# Side-chain substitutions in a minibinder against a LysM domain-containing protein

The target was a LysM domain-containing protein from Lactobacillaceae.

Target sequence: MFPDQIDTSKNYSKNGNVYYPVQNGDELWAIATANNTTTRKLAIINRIYPQSNLTPGKDILISKATK

Starting minibinder sequence: SMSARQRLFAILQFFYRQKNINAENVIEALEFLLVQAKASGEKKLYKLVSKNIKKVKKEEKAGSPDMVKKIKKLLKEAEKKLLA

This is the structural model for those sequences.
């Protein structure tokens, strides 16, 4: 399954971090685009590869809390 | 499930909806499609997508102020060639 839209209204904050709950068919490049960031940045902060398959129902860290 | 051809159309539609796009994200989307095209034996699609990836990388390196518009045009041209 391949997403044609990422719904960023599902983003939520916890302890200053912003998360996005993966939906079925989501891919990292699409999540990155919808959140105005890059695939590489998301891969790094989530400790995954840019081409990693994502598990629906698990969260992707969008941004870390700043110091 | 989507065919590789359907995935190309979906990628185009997704990026056309975006106000901002990053060339890296476009390249990652196309590379994922390239893997699928190879696995399914779609040689024409594989060749077109591979060529398109190279062109998007050139636009990223050039850093032109209209890069987003040029990248969207490259994706559209690849789609048209596949439909022909």
């Amino acid at each position: 399954m391949f997403p044609d839209q990422i719904d960023t209204s599902k983003n939520y904050s916890k302890n200053g971090n912003v998360y996005y709950p993966v939906q079925n068919g989501d891919e990292l490049w699409a999540i990155a685009t919808a959140n105005n960031t890059t695939t590489r940045k998301l891969a790094i902060i989530n400790r995954i590869y840019p081409q990693s398959n994502l598990t629906p129902g698990k969260d992707i860290l969008i941004s870390k809390a700043t110091k | 499930s989507m065919s590789a051809r359907q995935r190309l159309f979906a990628i185009l539609q997704f990026f056309y909806r975006q106000k901002n796009i990053n060339a890296e994200n476009v390249i990652e989307a196309l590379e994922f499609l390239l893997v699928q095209a190879k696995a399914s034996g779609e040689k024409k699609l594989y060749k077109l997508v591979s060529k398109n990836i190279k062109k998007v990388k050139k636009e990223e390196k050039a850093g032109s102020p209209d890069m987003v518009k040029k990248i969207k045009k490259l994706l559209k041209e690849a789609e048209k060639k596949l439909l022909a």

All structures and outcomes described here were predicted by computation and judged at the binding interface; none was measured.

## 1. N25S

The starting design served as the first reference. Its N25, on helix 2, hydrogen-bonded to target T33 and T39 and to the backbone of T37 and T39. With N25S, the candidate scored far below the reference. The binder could no longer be placed reliably on the target. Serine is shorter than asparagine, and its hydroxyl probably could not span the partners that the amide had linked.

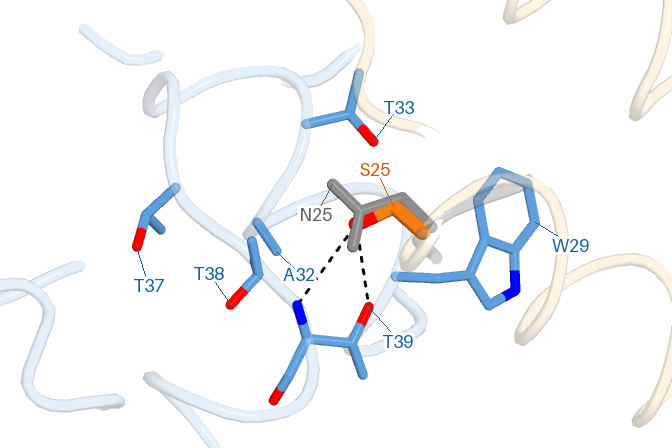
N25S beside target T33, T37 and T39, with the old side chain in gray, the new one in orange and target residues in blue. Throughout, dashed lines are the polar contacts of just the one model drawn; the description keeps to bonds found in a majority of the models.

## 2. N25D

N25D put a carboxylate in place of the same amide, amid the hydrogen bonds to target T33, T37 and T39. The predicted loss was large, and no dependable binding geometry emerged. Aspartate has nearly the shape of asparagine, but its charged side chain cannot donate a hydrogen bond. Together with the serine result, this suggested that the site needed both reach and a donor.

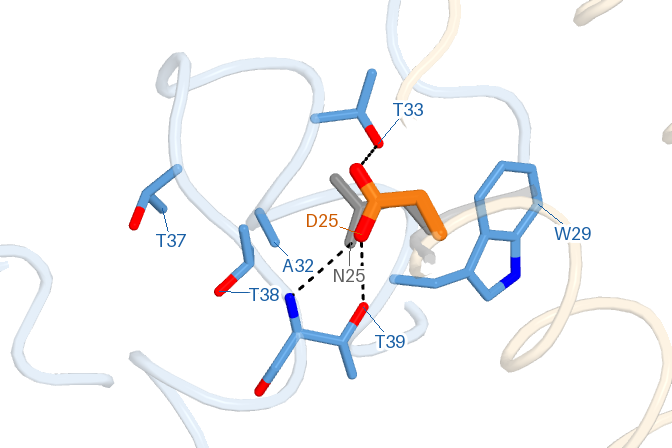
N25D with target W29, T33, T37 and T39.

## 3. F14H, F15N and E28M

This candidate combined F14H and F15N on helix 1 with E28M on helix 2. Both phenylalanines had rested against target W29 and T33, with F14 also reaching A30, while E28 had touched target T39 and hydrogen-bonded to Q51.

The modelled interface deteriorated severely, leaving the binder's position uncertain. Making a hydrophobic patch smaller and more polar was a plausible cause, although no single substitution could be blamed.

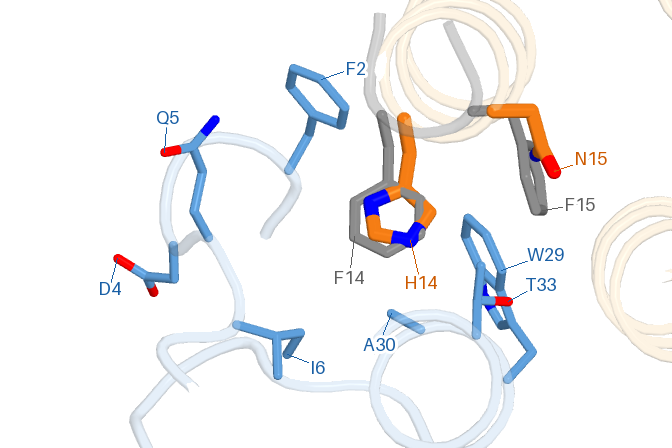
F14H and F15N near target W29, A30 and T33.

## 4. F32M

On helix 2, F32M replaced a ring that lay against target Q51. The substitution was predicted to boost binding, and the candidate became the reference. Methionine kept the Q51 contact, and binder E28, a helical turn away, gained packing against target W29 and P50. A slimmer, more flexible side chain may have let this stretch of helix settle better on the target.

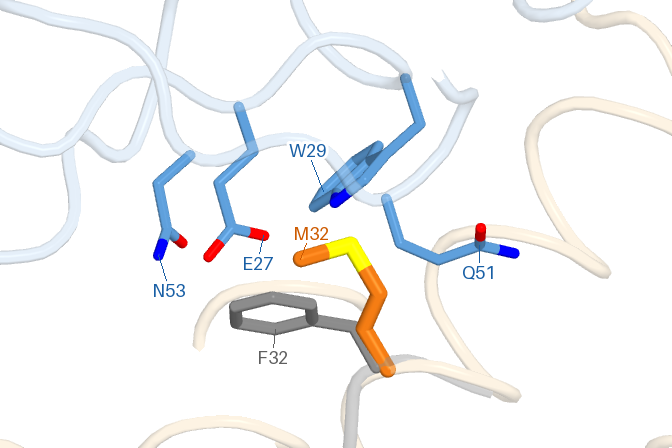
F32M among target E27, W29, Q51 and N53.

## 5. Q36R

Farther along helix 2, Q36R changed a glutamine that had no persistent contact with the target. The candidate scored level with the reference and was set aside. Arginine found no lasting partner either, so the added charge was probably too far from the target to matter.

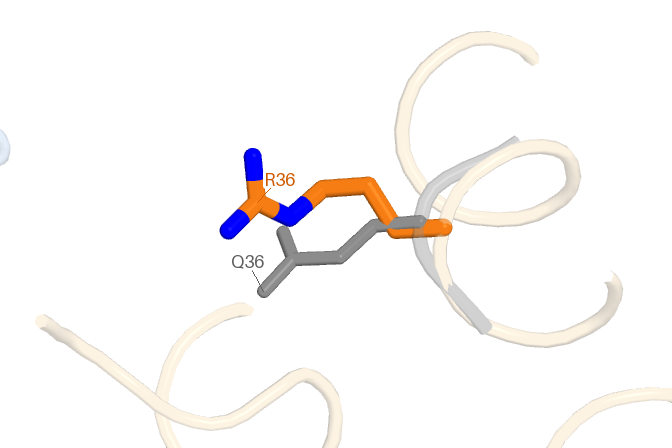
Q36R, with no target residue close enough to be drawn.

## 6. Q13H

Q13H altered a helix 1 residue that did not consistently reach the target. Predicted binding was essentially unchanged, and glutamine was retained. Histidine likewise stayed clear of the interface. Elsewhere, binder M2 picked up a contact with target M1, to no evident benefit.

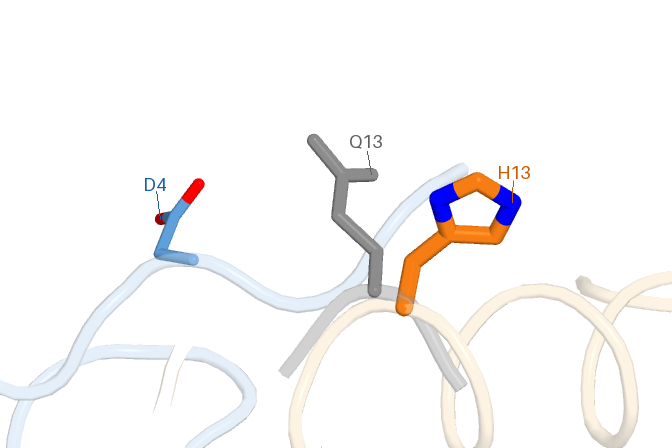
Q13H near target D4.

## 7. F14V

In the reference, binder F14 extended from helix 1 across target Q5, I6, W29, A30 and T33. The F14V candidate was expected to be a weaker binder. Valine reached only W29, while binder N25 lost its packing against target T38 and binder E28 its packing against W29. The small, branched side chain apparently left much of the ring's site unfilled and loosened neighbouring contacts.

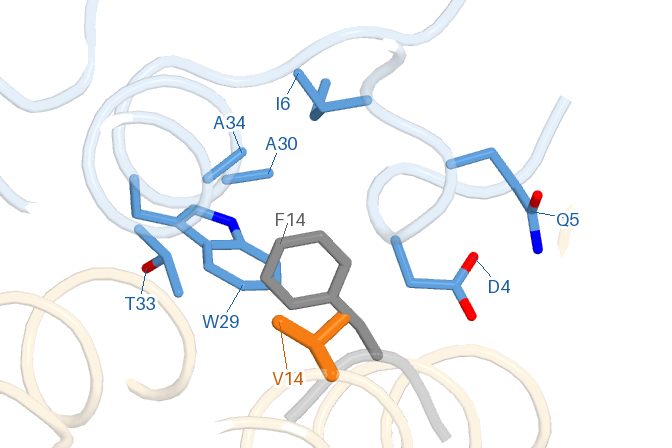
F14V facing target Q5, I6, W29, A30 and T33.

## 8. E24H

E24H replaced a helix 2 glutamate that lay along target R40 and hydrogen-bonded to its backbone. The result was a predicted loss. Histidine preserved both interactions and also touched target T39, although binder E28 lost contact with target W29. The local contacts did not explain the decline; the ring may have shifted how the helix sat.

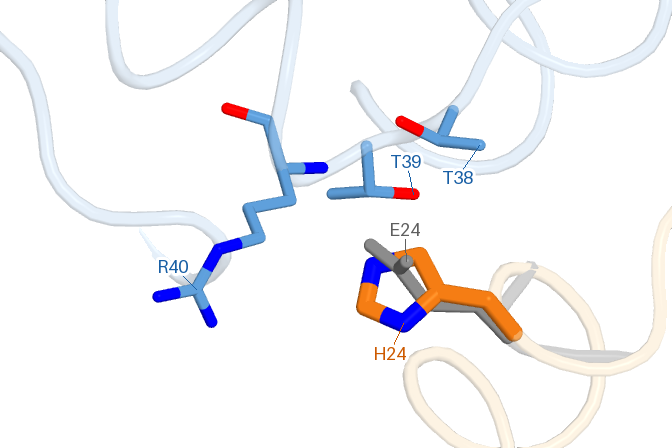
E24H alongside target T38, T39 and R40.

## 9. F14L

F14L exchanged the ring that covered target Q5, I6, W29, A30 and T33 for an aliphatic side chain. This was predicted to diminish binding sharply. Leucine only grazed W29 and T33, which suggested that hydrophobicity could not stand in for a broad, flat ring. Size alone was not the explanation, since the smaller valine had cost less.

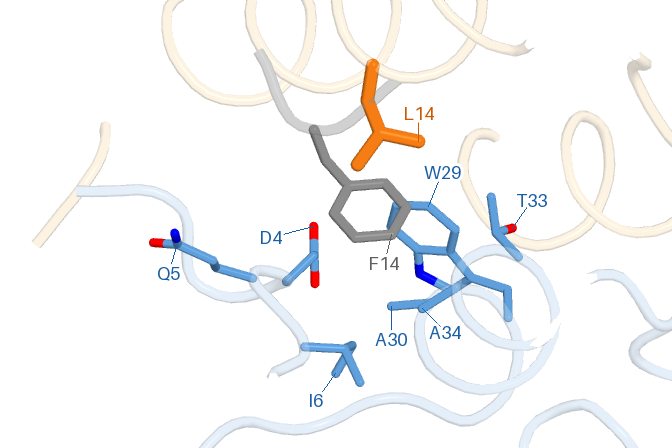
F14L with target Q5, I6, W29, A30 and T33.

## 10. F14T, R17Y and E28L

F14T and R17Y on helix 1 were joined by E28L on helix 2. F14 had occupied its site around target W29 and T33, R17 had formed a salt bridge with target D4, and E28 had leaned on target W29, T39 and P50.

The candidate scored far below the reference. Threonine retained only W29 and T33, tyrosine made no lasting contact, and leucine kept T39 and P50 without W29. Every changed position gave something up, so the loss could not be apportioned.

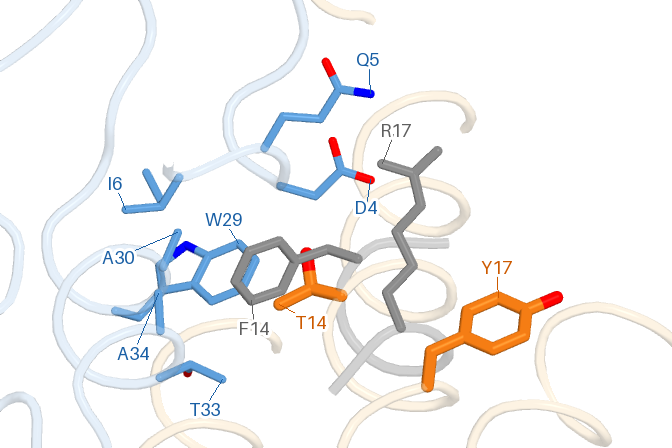
F14T and R17Y near target D4, Q5, W29 and T33.

## 11. E24Q

E24Q removed the charge from the binder residue that packed against target R40 and bonded to its backbone. The modelled interface held steady, and the reference stood. Glutamine maintained those interactions and added a hydrogen bond to the backbone of target T39, while binder R17 gained one to the backbone of target D4. Set beside the histidine result, this suggested that a flexible polar side chain mattered more here than a negative charge.

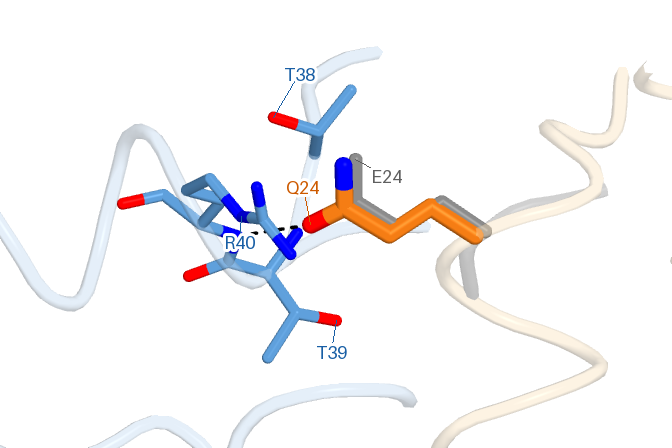
E24Q beside target T38, T39 and R40.

## 12. F9Y, N22A and Q36R

This candidate carried F9Y on helix 1, N22A in the following loop and Q36R on helix 2. Neither F9 nor Q36 had engaged the target consistently, and N22 had only brushed target T38.

The modelled interface improved, and all three substitutions entered the reference. Tyrosine still lacked a stable contact, alanine lightly touched target T37 and T38, and arginine just reached target E27. Such marginal contacts did not explain the gain. Q36R alone had been neutral, so one of the other substitutions, or some combination, was presumably responsible.

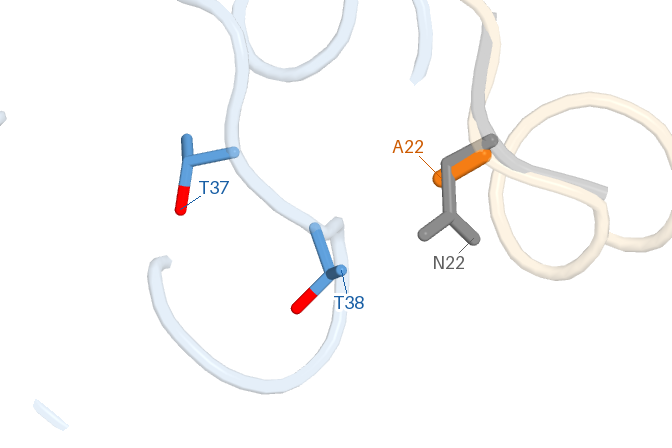
N22A next to target T37 and T38.

## 13. E28I

Binder E28, on helix 2, now rested against target W29 and P50. With E28I, the candidate scored above the reference and replaced it. Isoleucine kept W29 and traded P50 for target T39 and R40, while binder N20 came to touch target N36. A branched hydrocarbon probably suited the tryptophan ring and the nonpolar parts of threonine and arginine better than a carboxylate did. Methionine and leucine had appeared here only alongside substitutions of F14, so their own merit remained unknown.

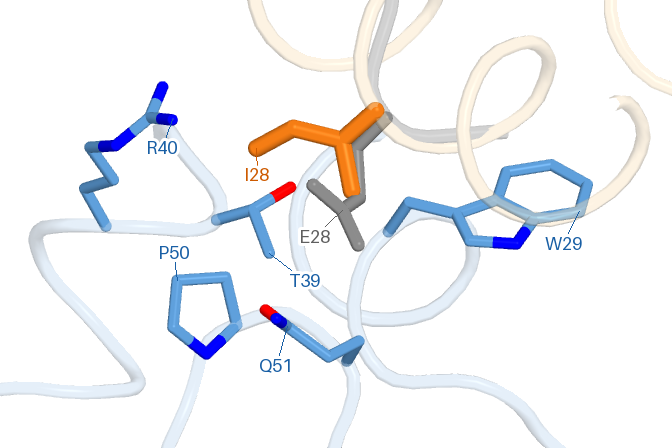
E28I among target W29, T39, R40 and P50.

## 14. F14E

F14E introduced a charge where the binder's ring contacted target I6, W29, A30 and T33. The candidate was expected to bind more weakly. Glutamate held on to W29 alone. Binder A10 shifted from target F2 to P3, binder R17 packed against and hydrogen-bonded to target Q5, and binder N20 parted from target N36. The new contacts apparently could not offset the loss of the ring from a largely nonpolar site.

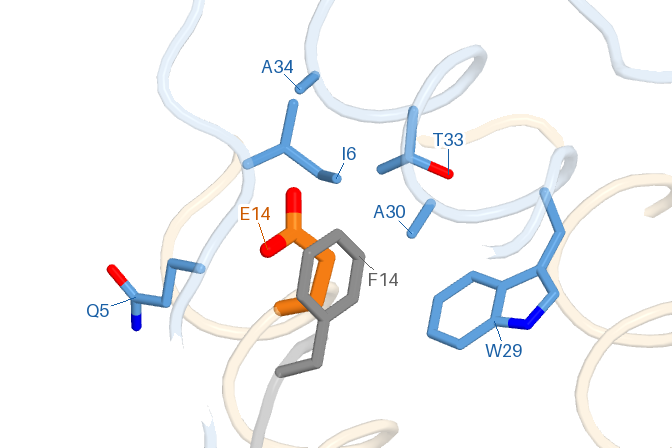
F14E facing target Q5, I6, W29, A30 and T33.

## 15. F14L

F14L was also made in the updated reference, where F14 lay against target I6, W29, A30 and T33. It brought a predicted loss, though a milder one than in candidate 9. Leucine packed against target P3, D4, W29 and T33 but missed I6 and A30. Binder M32 gained target E27, and binder N20 lost target N36. The surrounding sequence seemed to influence how well leucine was accommodated, yet phenylalanine was favored in both settings.

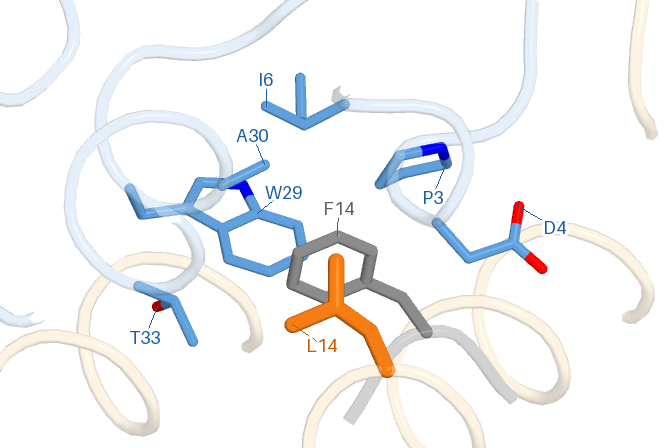
F14L with target P3, D4, I6, W29, A30 and T33.

## 16. R17G

R17G removed a helix 1 side chain that, in this reference, made only glancing contact with target Q5. There was no appreciable predicted gain or loss, and arginine stayed. Glycine had no persistent target contact. The earlier salt bridge to target D4 was already absent from the reference, which probably left little to lose.

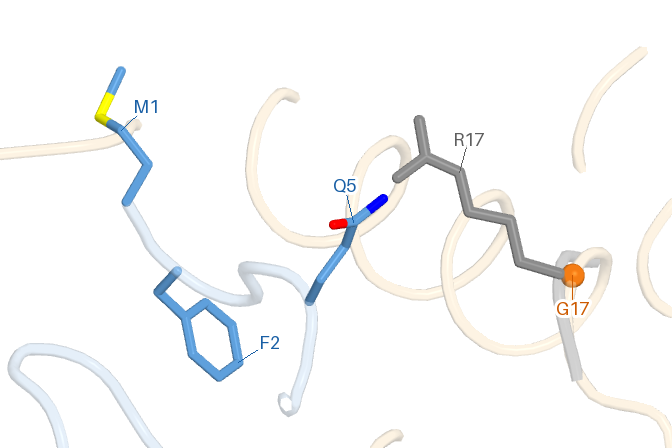
R17G near target M1, F2 and Q5.

## 17. R17K

R17K kept the positive charge at the same binder position, on the fringe of target Q5. The candidate scored about even with the reference and was not adopted. Lysine skimmed target D4 and Q5, and binder M2 gained a contact with target M1. The tolerance of both lysine and glycine implied that this position contributed little.

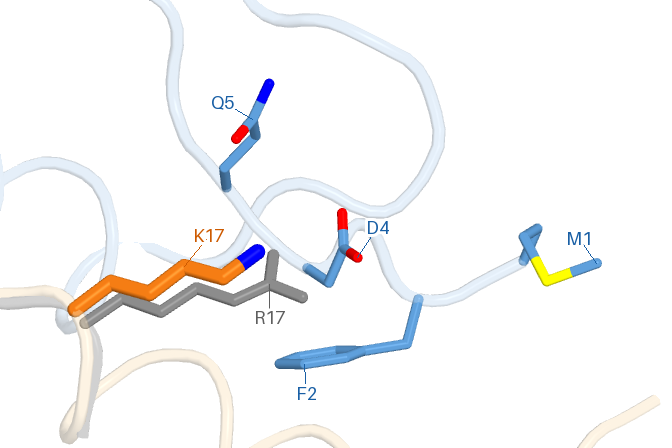
R17K near target M1, F2, D4 and Q5.

## 18. M32T

M32T shortened the helix 2 side chain that rested on target Q51. The modelled interface deteriorated. Threonine made only faint contact with target E27 and Q51, and its branching near the backbone is also less suited to a helix. Taken with F32M, the result suggested that this position needed length combined with flexibility.

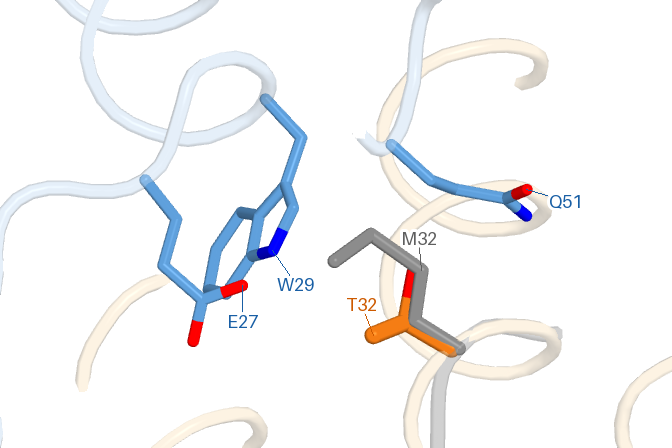
M32T beside target E27, W29 and Q51.

## 19. I11V, F14M and A29I

I11V and F14M on helix 1 were combined with A29I on helix 2. All three original residues had touched target W29, and F14 had also contacted target I6, A30 and T33.

The candidate was expected to be a far weaker binder, and no reliable arrangement of the complex was obtained. Trimming some side chains around the tryptophan while enlarging another may have spoiled its pocket, but the individual effects could not be separated.

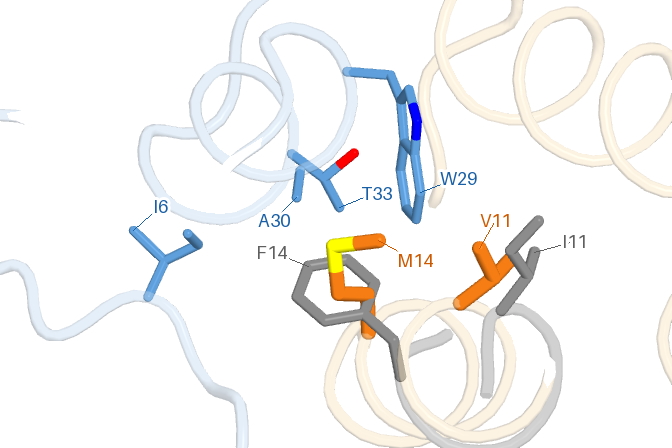
F14M and I11V, with the variant laid onto the earlier design's pose, near target I6, W29, A30 and T33.

## The resulting design

Candidate 13 was the best of the series and scored far above the starting design, with a confidently predicted interface. It carried F9Y, N22A, E28I, F32M and Q36R.

Final sequence: SMSARQRLYAILQFFYRQKNIAAENVIIALEMLLVRAKASGEKKLYKLVSKNIKKVKKEEKAGSPDMVKKIKKLLKEAEKKLLA

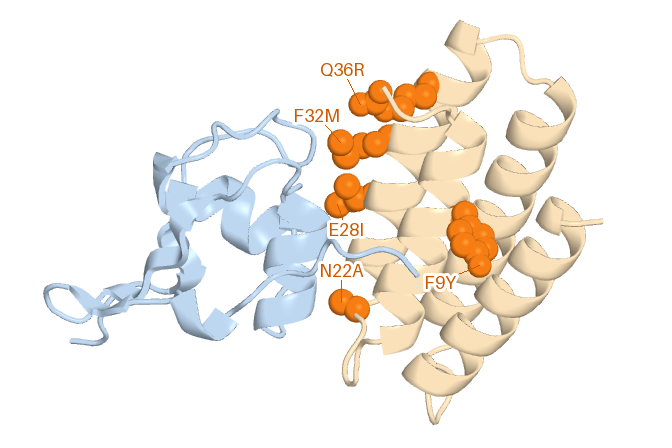
The whole final complex, with the target in pale blue, the binder in pale orange and the side chains that differ from the start as orange spheres.

## What the target wanted from a binder

The predictions favored a nonpolar enclosure for target W29, built from binder I11, F14, F15, I28 and A29. The evidence was firmest for phenylalanine at position 14, which also covered target I6, A30 and T33, and for isoleucine over glutamate at position 28. Positions 11, 15 and 29 were changed only in combinations, so their individual requirements were less certain.

Beside this patch, the models favored polar side chains that engaged the target backbone from T37 to R40. Binder position 25 called for asparagine, whose amide can both donate and accept hydrogen bonds, while position 24 took either glutamate or glutamine. At position 32, facing target Q51, flexible methionine was preferred to both phenylalanine and threonine. Positions 13, 17 and 36 tolerated the single substitutions tried, and F9Y, N22A and Q36R were supported only as a group.

The changes to avoid, by these predictions, were an aliphatic or acidic residue at binder position 14, serine or aspartate at 25, histidine at 24, a short branched side chain at 32, and remodelling several residues around target W29 at once.